# Reading a nanobody interface on a methyltransferase

The target is a SAM-dependent methyltransferase from a Bacillota bacterium: MAPIGYVENSFLHPDEIPGRYKDSLSRIILRPDLEEGLYRLEEEERIIVIGYLHQARGYTLKEERRGRGNEVYGVFACRSPRRPNPVSLSVAELVRVEGSVLTVRGLDLINGTPVLDIKTVMPRENP

The starting binder is a nanobody: QVQLQESGGGLVQAGGSLRLSCAASGNTVSLPYMGWYRQAPGKEREFVAAIFLGGITDYADSVKGRFTISRDNAKNTVYLQMNSLKPEDTAVYYCASGFGRYWGQGTQVTVSS

Backbone model:
């Protein structure tokens, strides 16, 4: 599976994310030959960004969650990055579409994160 | 703003091997995607191989199994190992970043029969 793009922003390490990402802009740099696939995406206020967490190493099937008082959860019952395929799901505000480049706000992915797919937050029904 | 410099091209007999290098300097924001394209005389430039940060790779069907792309992030350098070369691989090979938004000047590869 080949990524369709990558994240461009000022966040170089995952520990930079929690404190300030909600107001920060990021760019998603897509393959130029995919530009036609963005037709009418600018009508969406928010989009889903499917990423590959390229710095994640290994996985575990159960782990303690720090925010849950040492409760143990299965990896599919939480959003731990230490999962068999380290695929992320992020919702971000769509600020603008310029050619094959998206500007988004509130993306929780670091610079260079490969992007696998873009989806609308709500599926469109058949016309 | 990124500068891309290719090296390693030359003349090789069919069945032989070459290793291309591309060193990047300057503004590095486009380096999460680095790749190789090629252009033979009279043809359009075509995709050869790419590598994303984290090691994900992609190859054109015509080079799969013969070419290997790799990168050294500490040196901001990407490599293309070309094995089992054929005369139809003859082209100018270009290093690119940002999905072809930035280009090097190219290096000539000539494969003789």

The site centres on target strands carrying Tyr6, Ile29, Tyr52 and Pro114, with loop residues Pro3 and His54 nearby. The nanobody's first binding loop, CDR1, lies against target Tyr6. CDR2 covers target Pro3, Tyr52, His54 and Pro114, while CDR3 rests on target Gly5, Tyr6 and the stretch from Ile29 to Pro32.

Numbering runs sequentially along each chain, without an antibody scheme. All changes are in the binder, and each variant is compared with the parent sequence, the best design so far. Structures and outcomes alike are computed predictions about the interface, not measurements.

## Around target Tyr6 and Pro3

Problem: Binder Pro32 touches target Tyr6 and Gly112, binder Ile56 meets target Pro3, Tyr52 and Pro114, and binder Phe99 fills the CDR3 patch. What happens to binding with P32D/I56Y/F99P?

Solution: Predicted binding falls sharply, and no reliable pose emerges. Losing the broad ring at 99 is a plausible cause, though simultaneous changes cannot be separated.

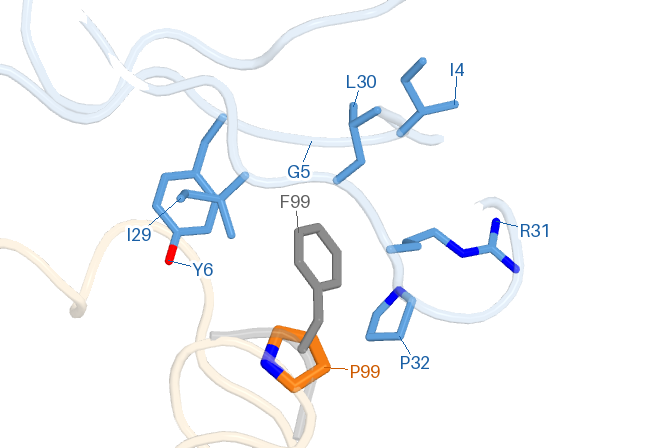
F99P overlaid on the parent's pose near target Tyr6 and Ile29, with the old side chain gray, the new one orange and target residues blue. Here and below, any dashes link polar atoms that lie close in one sampled model; a bond that most other predictions lack is treated as absent in the text.

Problem: Binder Asp58 rests on target Ala2, and binder Gly98 grazes target Tyr6. Would changing both along with Ile56, as I56V/D58K/G98S, be an upgrade?

Solution: No, a large predicted downgrade, with uncertain placement. Valine may cover too little nonpolar surface, and the charge reversal could also matter.

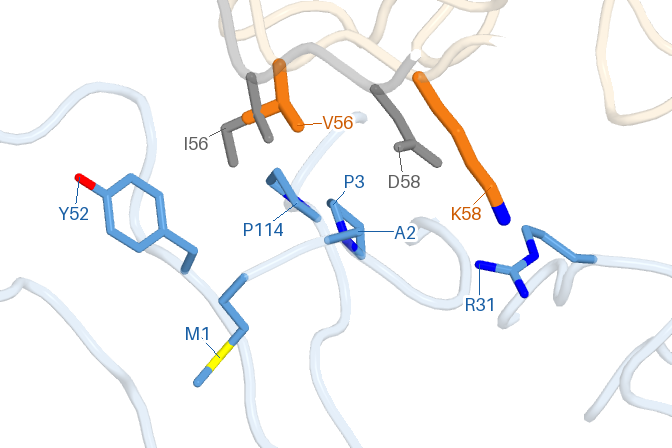
I56V/D58K beside target Ala2, Pro3 and Tyr52.

Problem: Binder Ser30 brushes target Tyr6, which binder Pro32 also contacts, and binder Phe52 lies on target Pro3. Does S30L/P32K/F52I help, hurt or make no difference?

Solution: It hurts predicted binding badly, leaving no trustworthy contacts. Aromatic rings stack well on proline, so isoleucine may be a poor substitute.

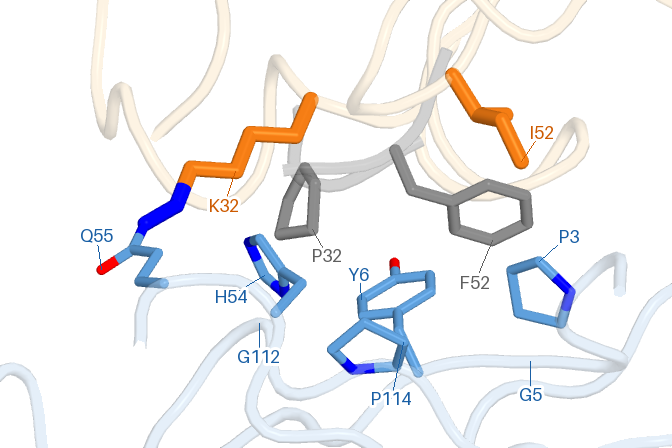
P32K/F52I near target Pro3, Tyr6 and Gly112.

Problem: Binder Pro32, Tyr33 and Phe99 all lean on target Tyr6. Is P32F/Y33L/F99L harmful or helpful to the complex?

Solution: Very harmful in the prediction, which finds no convincing arrangement. Leucine stays hydrophobic but lacks the flat face this surface may need.

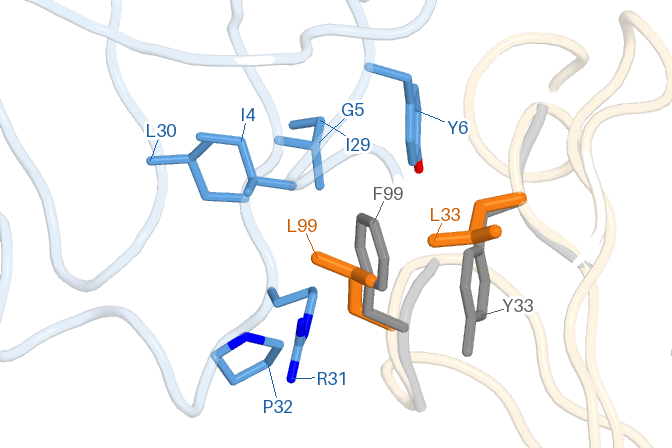
Y33L/F99L overlaid on the parent's pose near target Tyr6 and Ile29.

Problem: Binder Thr28 and Leu31 make no lasting target contact, whereas Ile56 sits against target Pro3, Tyr52 and Pro114. Is T28K/L31F/I56G predicted to be the better binder?

Solution: No, it is predicted to be far worse, and its pose is unresolved. Removing the side chain at 56 probably leaves that patch uncovered.

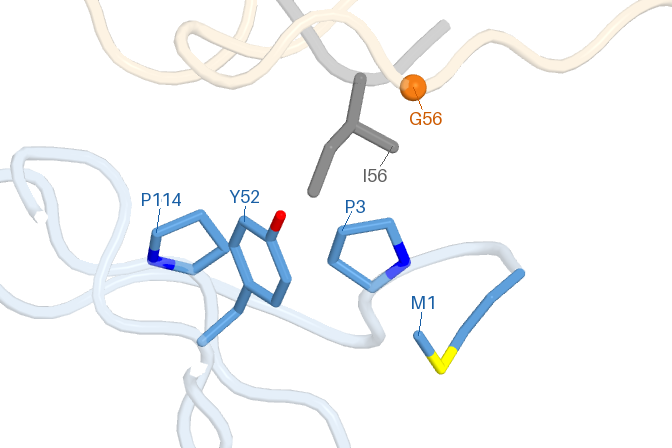
I56G beside target Pro3, Tyr52 and Pro114.

Problem: Binder Val29 touches target Glu8, while binder Phe52 and Phe99 cover target Pro3 and the CDR3 patch, respectively. What does V29Q/F52Y/F99Y do to binding?

Solution: Predicted binding increases, and this variant becomes the parent sequence. Binder Gln29 has no stable contact, and both tyrosines keep the partners of the rings they replace. Their hydroxyls may add polar interactions without sacrificing packing, but the contacts do not explain the gain.

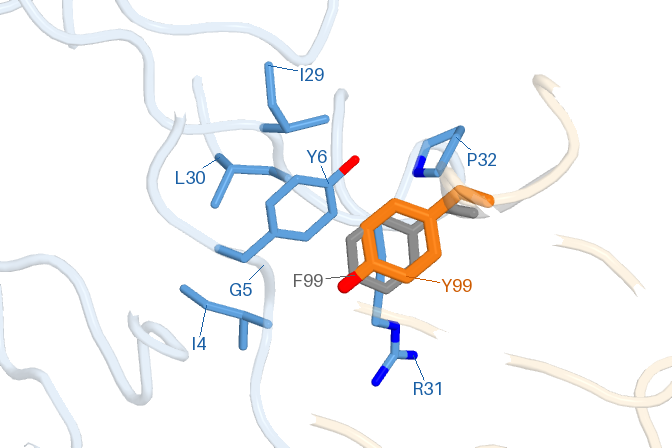
F99Y among target Gly5, Tyr6 and Ile29 to Pro32.

## The CDR2 surface and the CDR3 patch

Problem: Binder Leu53 contacts target His54 and Gly112, binder Gly54 skims target Tyr52 and His54, and binder Asp58 meets target Ala2. Would L53W/G54T/D58G be an upgrade?

Solution: No, a steep predicted downgrade, without a dependable pose. The larger side chains may crowd target His54.

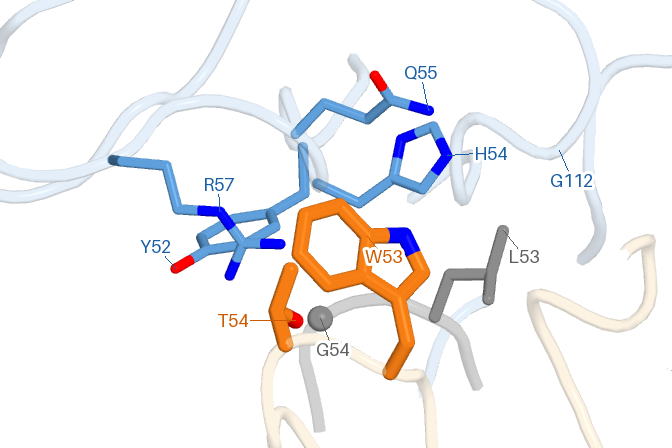
L53W/G54T near target Tyr52, His54 and Gly112.

Problem: Binder Gly54 and Ile56 border target Tyr52, and binder Tyr99 occupies the CDR3 patch. How would you rate G54T/I56T/Y99F?

Solution: It hurts greatly, by prediction, and the placement is unclear. Phenylalanine already fits at 99 in the starting design, so the threonines are likelier culprits.

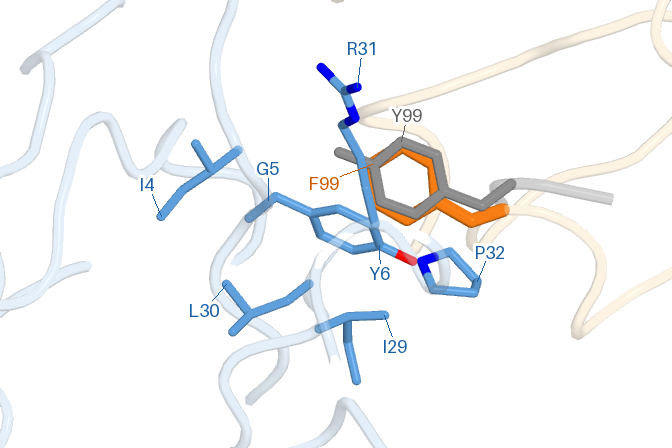
Y99F beside target Tyr6, Ile29 and Arg31.

Problem: Binder Tyr52 and Asp58 touch target Pro3 and Ala2, respectively, and binder Tyr99 spans the CDR3 patch. Is Y52F/D58S/Y99I harmful or helpful?

Solution: Predicted to be very harmful, with no settled pose. Branched isoleucine probably cannot cover that patch as a ring does.

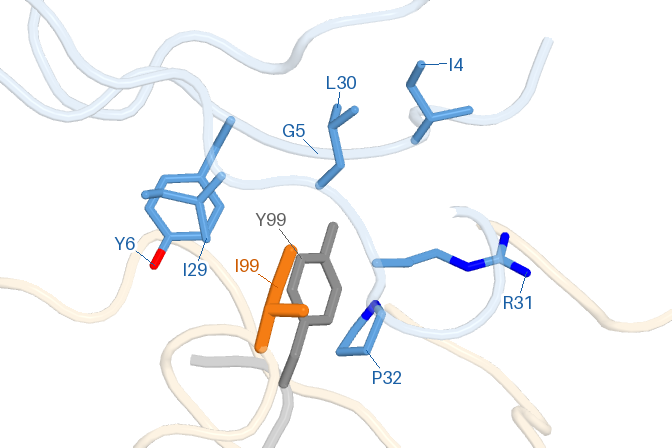
Y99I near target Gly5, Tyr6 and Ile29.

Problem: Binder Pro32 and Leu53 both contact target Gly112, and binder Ile56 reaches target Pro114. Is P32V/L53I/I56L predicted to bind better?

Solution: No, much worse, and the model cannot place it reliably. All three positions remain nonpolar, which suggests that shape matters as well as hydrophobicity.

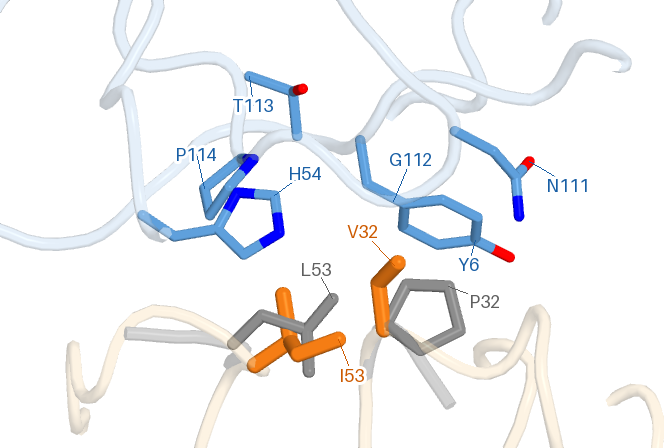
P32V/L53I overlaid on the parent's pose near target Tyr6, His54 and Gly112.

Problem: Binder Leu53 and Gly54 adjoin target His54, while binder Thr57 has no consistent target partner. What happens to binding with L53A/G54Y/T57S?

Solution: Computed binding drops steeply, leaving the contacts uncertain. Alanine may give up useful packing, while tyrosine may not fit where glycine sits.

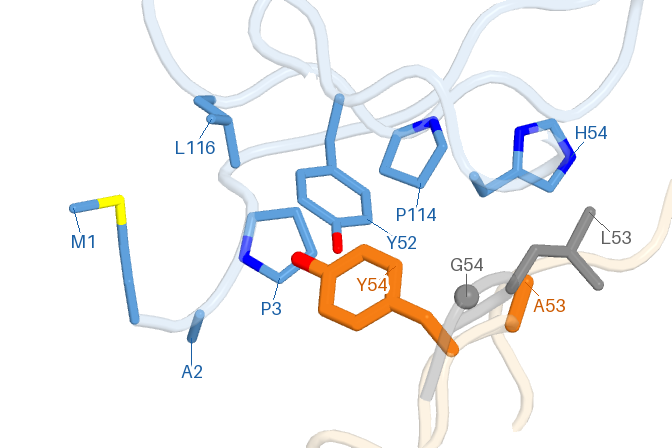
L53A/G54Y near target Pro3, Tyr52 and His54.

Problem: Suppose Y52F/L53S/G54L replaces the binder residues facing target Pro3, His54 and Gly112. Is that an upgrade?

Solution: No, a major predicted downgrade, with no clear binding mode. Small, polar serine may replace leucine poorly, and the loop may need glycine's backbone freedom at 54.

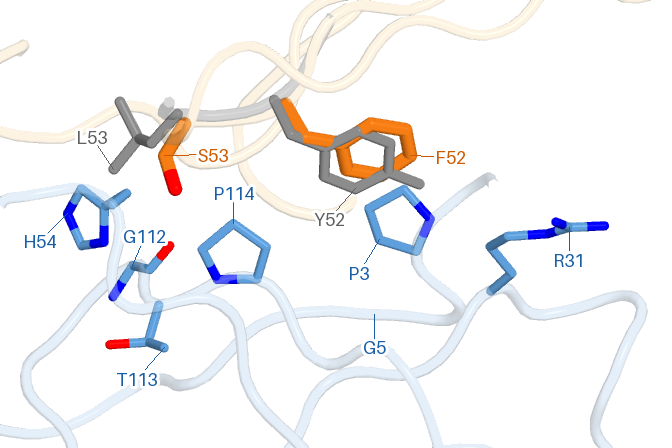
Y52F/L53S overlaid on the parent's pose near target Pro3, His54 and Gly112.

Problem: Binder Tyr52, Leu53 and Tyr99 rest on target Pro3, His54 and the CDR3 patch, respectively. Does Y52V/L53M/Y99E help, hurt or leave binding alone?

Solution: It severely hurts modelled binding, and no credible pose remains. Two rings disappear, and burying glutamate's charge near target Ile29 is probably costly.

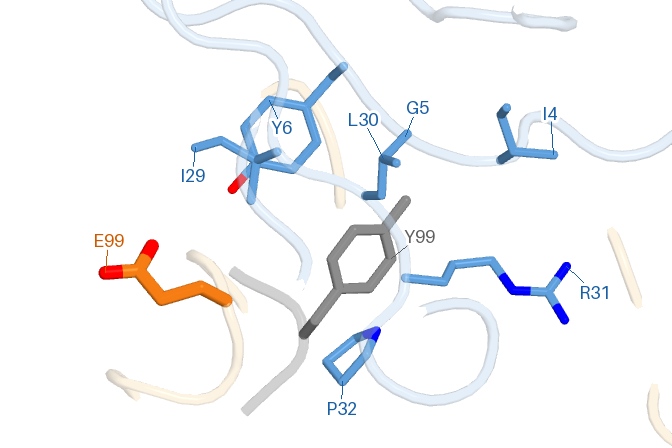
Y99E overlaid on the parent's pose near target Tyr6, Ile29 and Arg31.

## Across the site, from target Tyr6 to Tyr52

Problem: Binder Ile56 meets target Tyr52, binder Asp58 touches target Ala2, and binder Gly98 just reaches target Tyr6. Is I56L/D58G/G98V harmful or helpful?

Solution: Strongly harmful in the model, with doubtful placement. Valine may be too bulky at 98, although either CDR2 change could contribute.

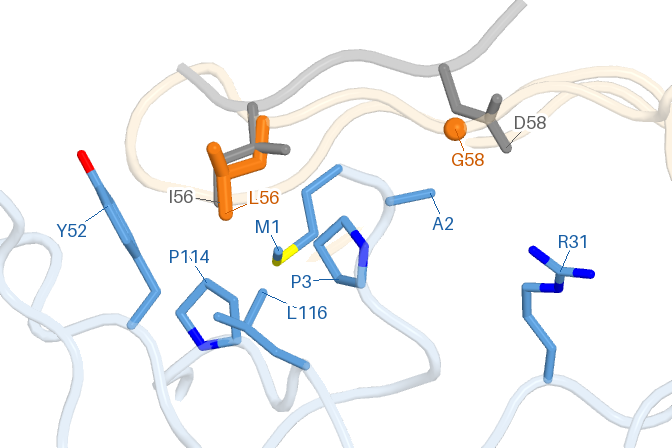
I56L/D58G beside target Ala2, Pro3 and Tyr52.

Problem: Binder Pro32 and Tyr99 press against target Tyr6, and binder Gly54 lightly touches target Tyr52 and His54. Is P32N/G54L/Y99I predicted to be the better binder?

Solution: No, it is predicted to be far worse and lacks a reliable pose. Lost ring packing at 99 and added bulk at 54 are again plausible causes.

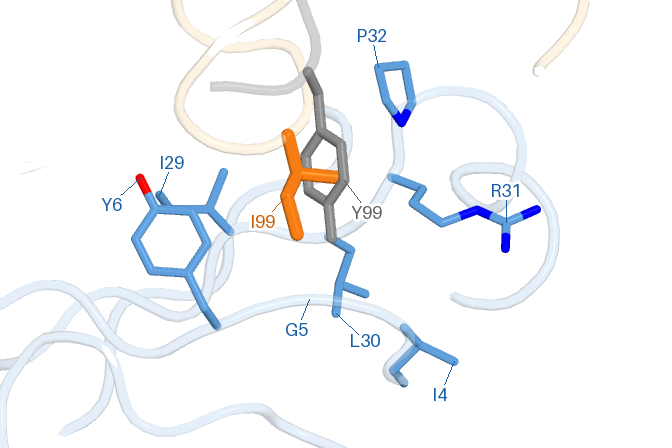
Y99I beside target Tyr6, Leu30 and Pro32.

Problem: Binder Ile56 covers target Pro3, Tyr52 and Pro114, while binder Gly98 and Tyr99 adjoin target Tyr6. What happens to binding with I56T/G98Q/Y99F?

Solution: Expected binding decreases greatly, and the arrangement is uncertain. Threonine may be too small and polar for 56, or glutamine too large for 98.

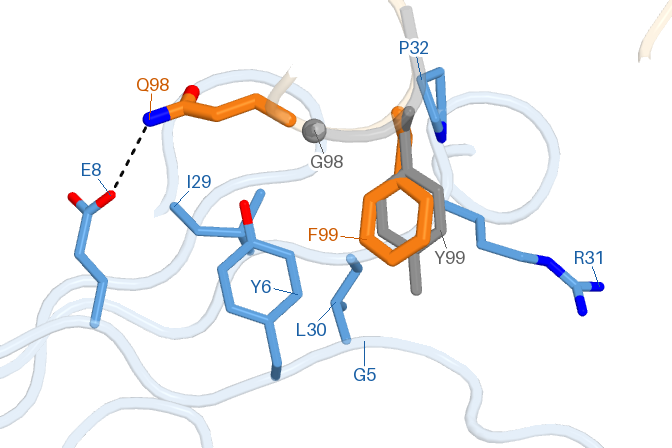
G98Q/Y99F near target Tyr6, Glu8 and Ile29.

Problem: Binder Pro32 contacts target Tyr6 and Gly112, binder Ile56 meets target Pro3, Tyr52 and Pro114, and binder Gly98 grazes target Tyr6. Would P32G/I56F/G98A be an upgrade?

Solution: Yes, a predicted upgrade, and all three changes are kept. Binder Phe56 retains the old partners and adds target Leu116. Binder Gly32 only brushes target Tyr6 and Gly112, and binder Ala98 lightly touches target Tyr6 and Glu8.

Elsewhere, binder Gln29 now hydrogen-bonds to the backbone of target Asn9. It also rests against target Asn111 and hydrogen-bonds to it through its own backbone. Binder Asp58 loses its contact with target Ala2. The ring at 56 may fill its patch better, and glycine may let CDR1 resettle, but no single change can take the credit.

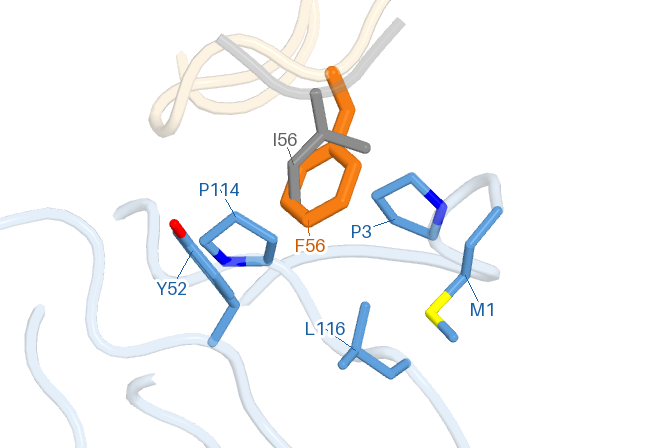
I56F among target Pro3, Tyr52, Pro114 and Leu116.

## The whole interface

The best design overall carries V29Q/P32G/F52Y/I56F/G98A/F99Y: QVQLQESGGGLVQAGGSLRLSCAASGNTQSLGYMGWYRQAPGKEREFVAAIYLGGFTDYADSVKGRFTISRDNAKNTVYLQMNSLKPEDTAVYYCASAYGRYWGQGTQVTVSS

It is predicted to bind far better than the starting nanobody, with moderate confidence in the modelled interface.

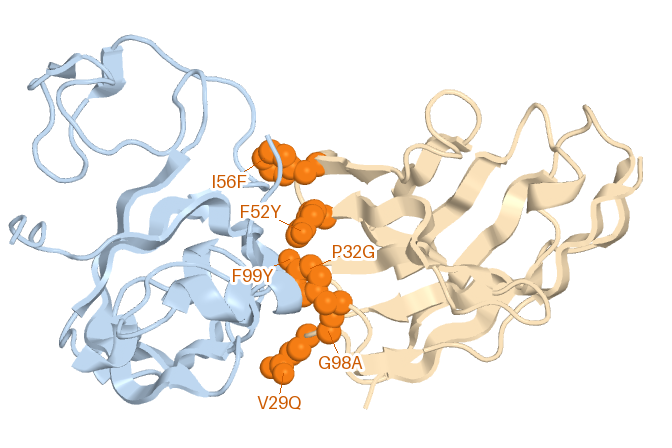
The final complex, with the target pale blue, the binder pale orange and side chains that differ from the start as orange spheres.

The predictions favor aromatic rings at the main contacts. Binder Tyr99 covers target Gly5, Tyr6 and Ile29 to Pro32, and binder Tyr33 also meets target Tyr6. Binder Tyr52 lies on target Pro3 and hydrogen-bonds to its backbone. Binder Phe56 spans target Pro3, Tyr52, Pro114 and Leu116, though a ring there is no guarantee: tyrosine fares poorly alongside P32D/F99P.

Around these rings, the predictions favor binder Leu53 against target His54 and Gly112, glycine at 54, and small residues at 32 and 98. CDR1 supplies polar contacts, through Gln29 and a hydrogen bond from the backbone of binder Ser30 to target Tyr6. Binder Arg101 sits near the like-charged target Arg27, a possible liability that no variant tests.

The predictions argue against losing the rings at binder positions 52 and 99, shrinking 56, replacing Leu53 or Gly54, and going beyond alanine's size at 98. Variants replacing binder Asp58 also fare poorly, which the final contacts do not explain. Each of these preferences is inferred from changes made in groups.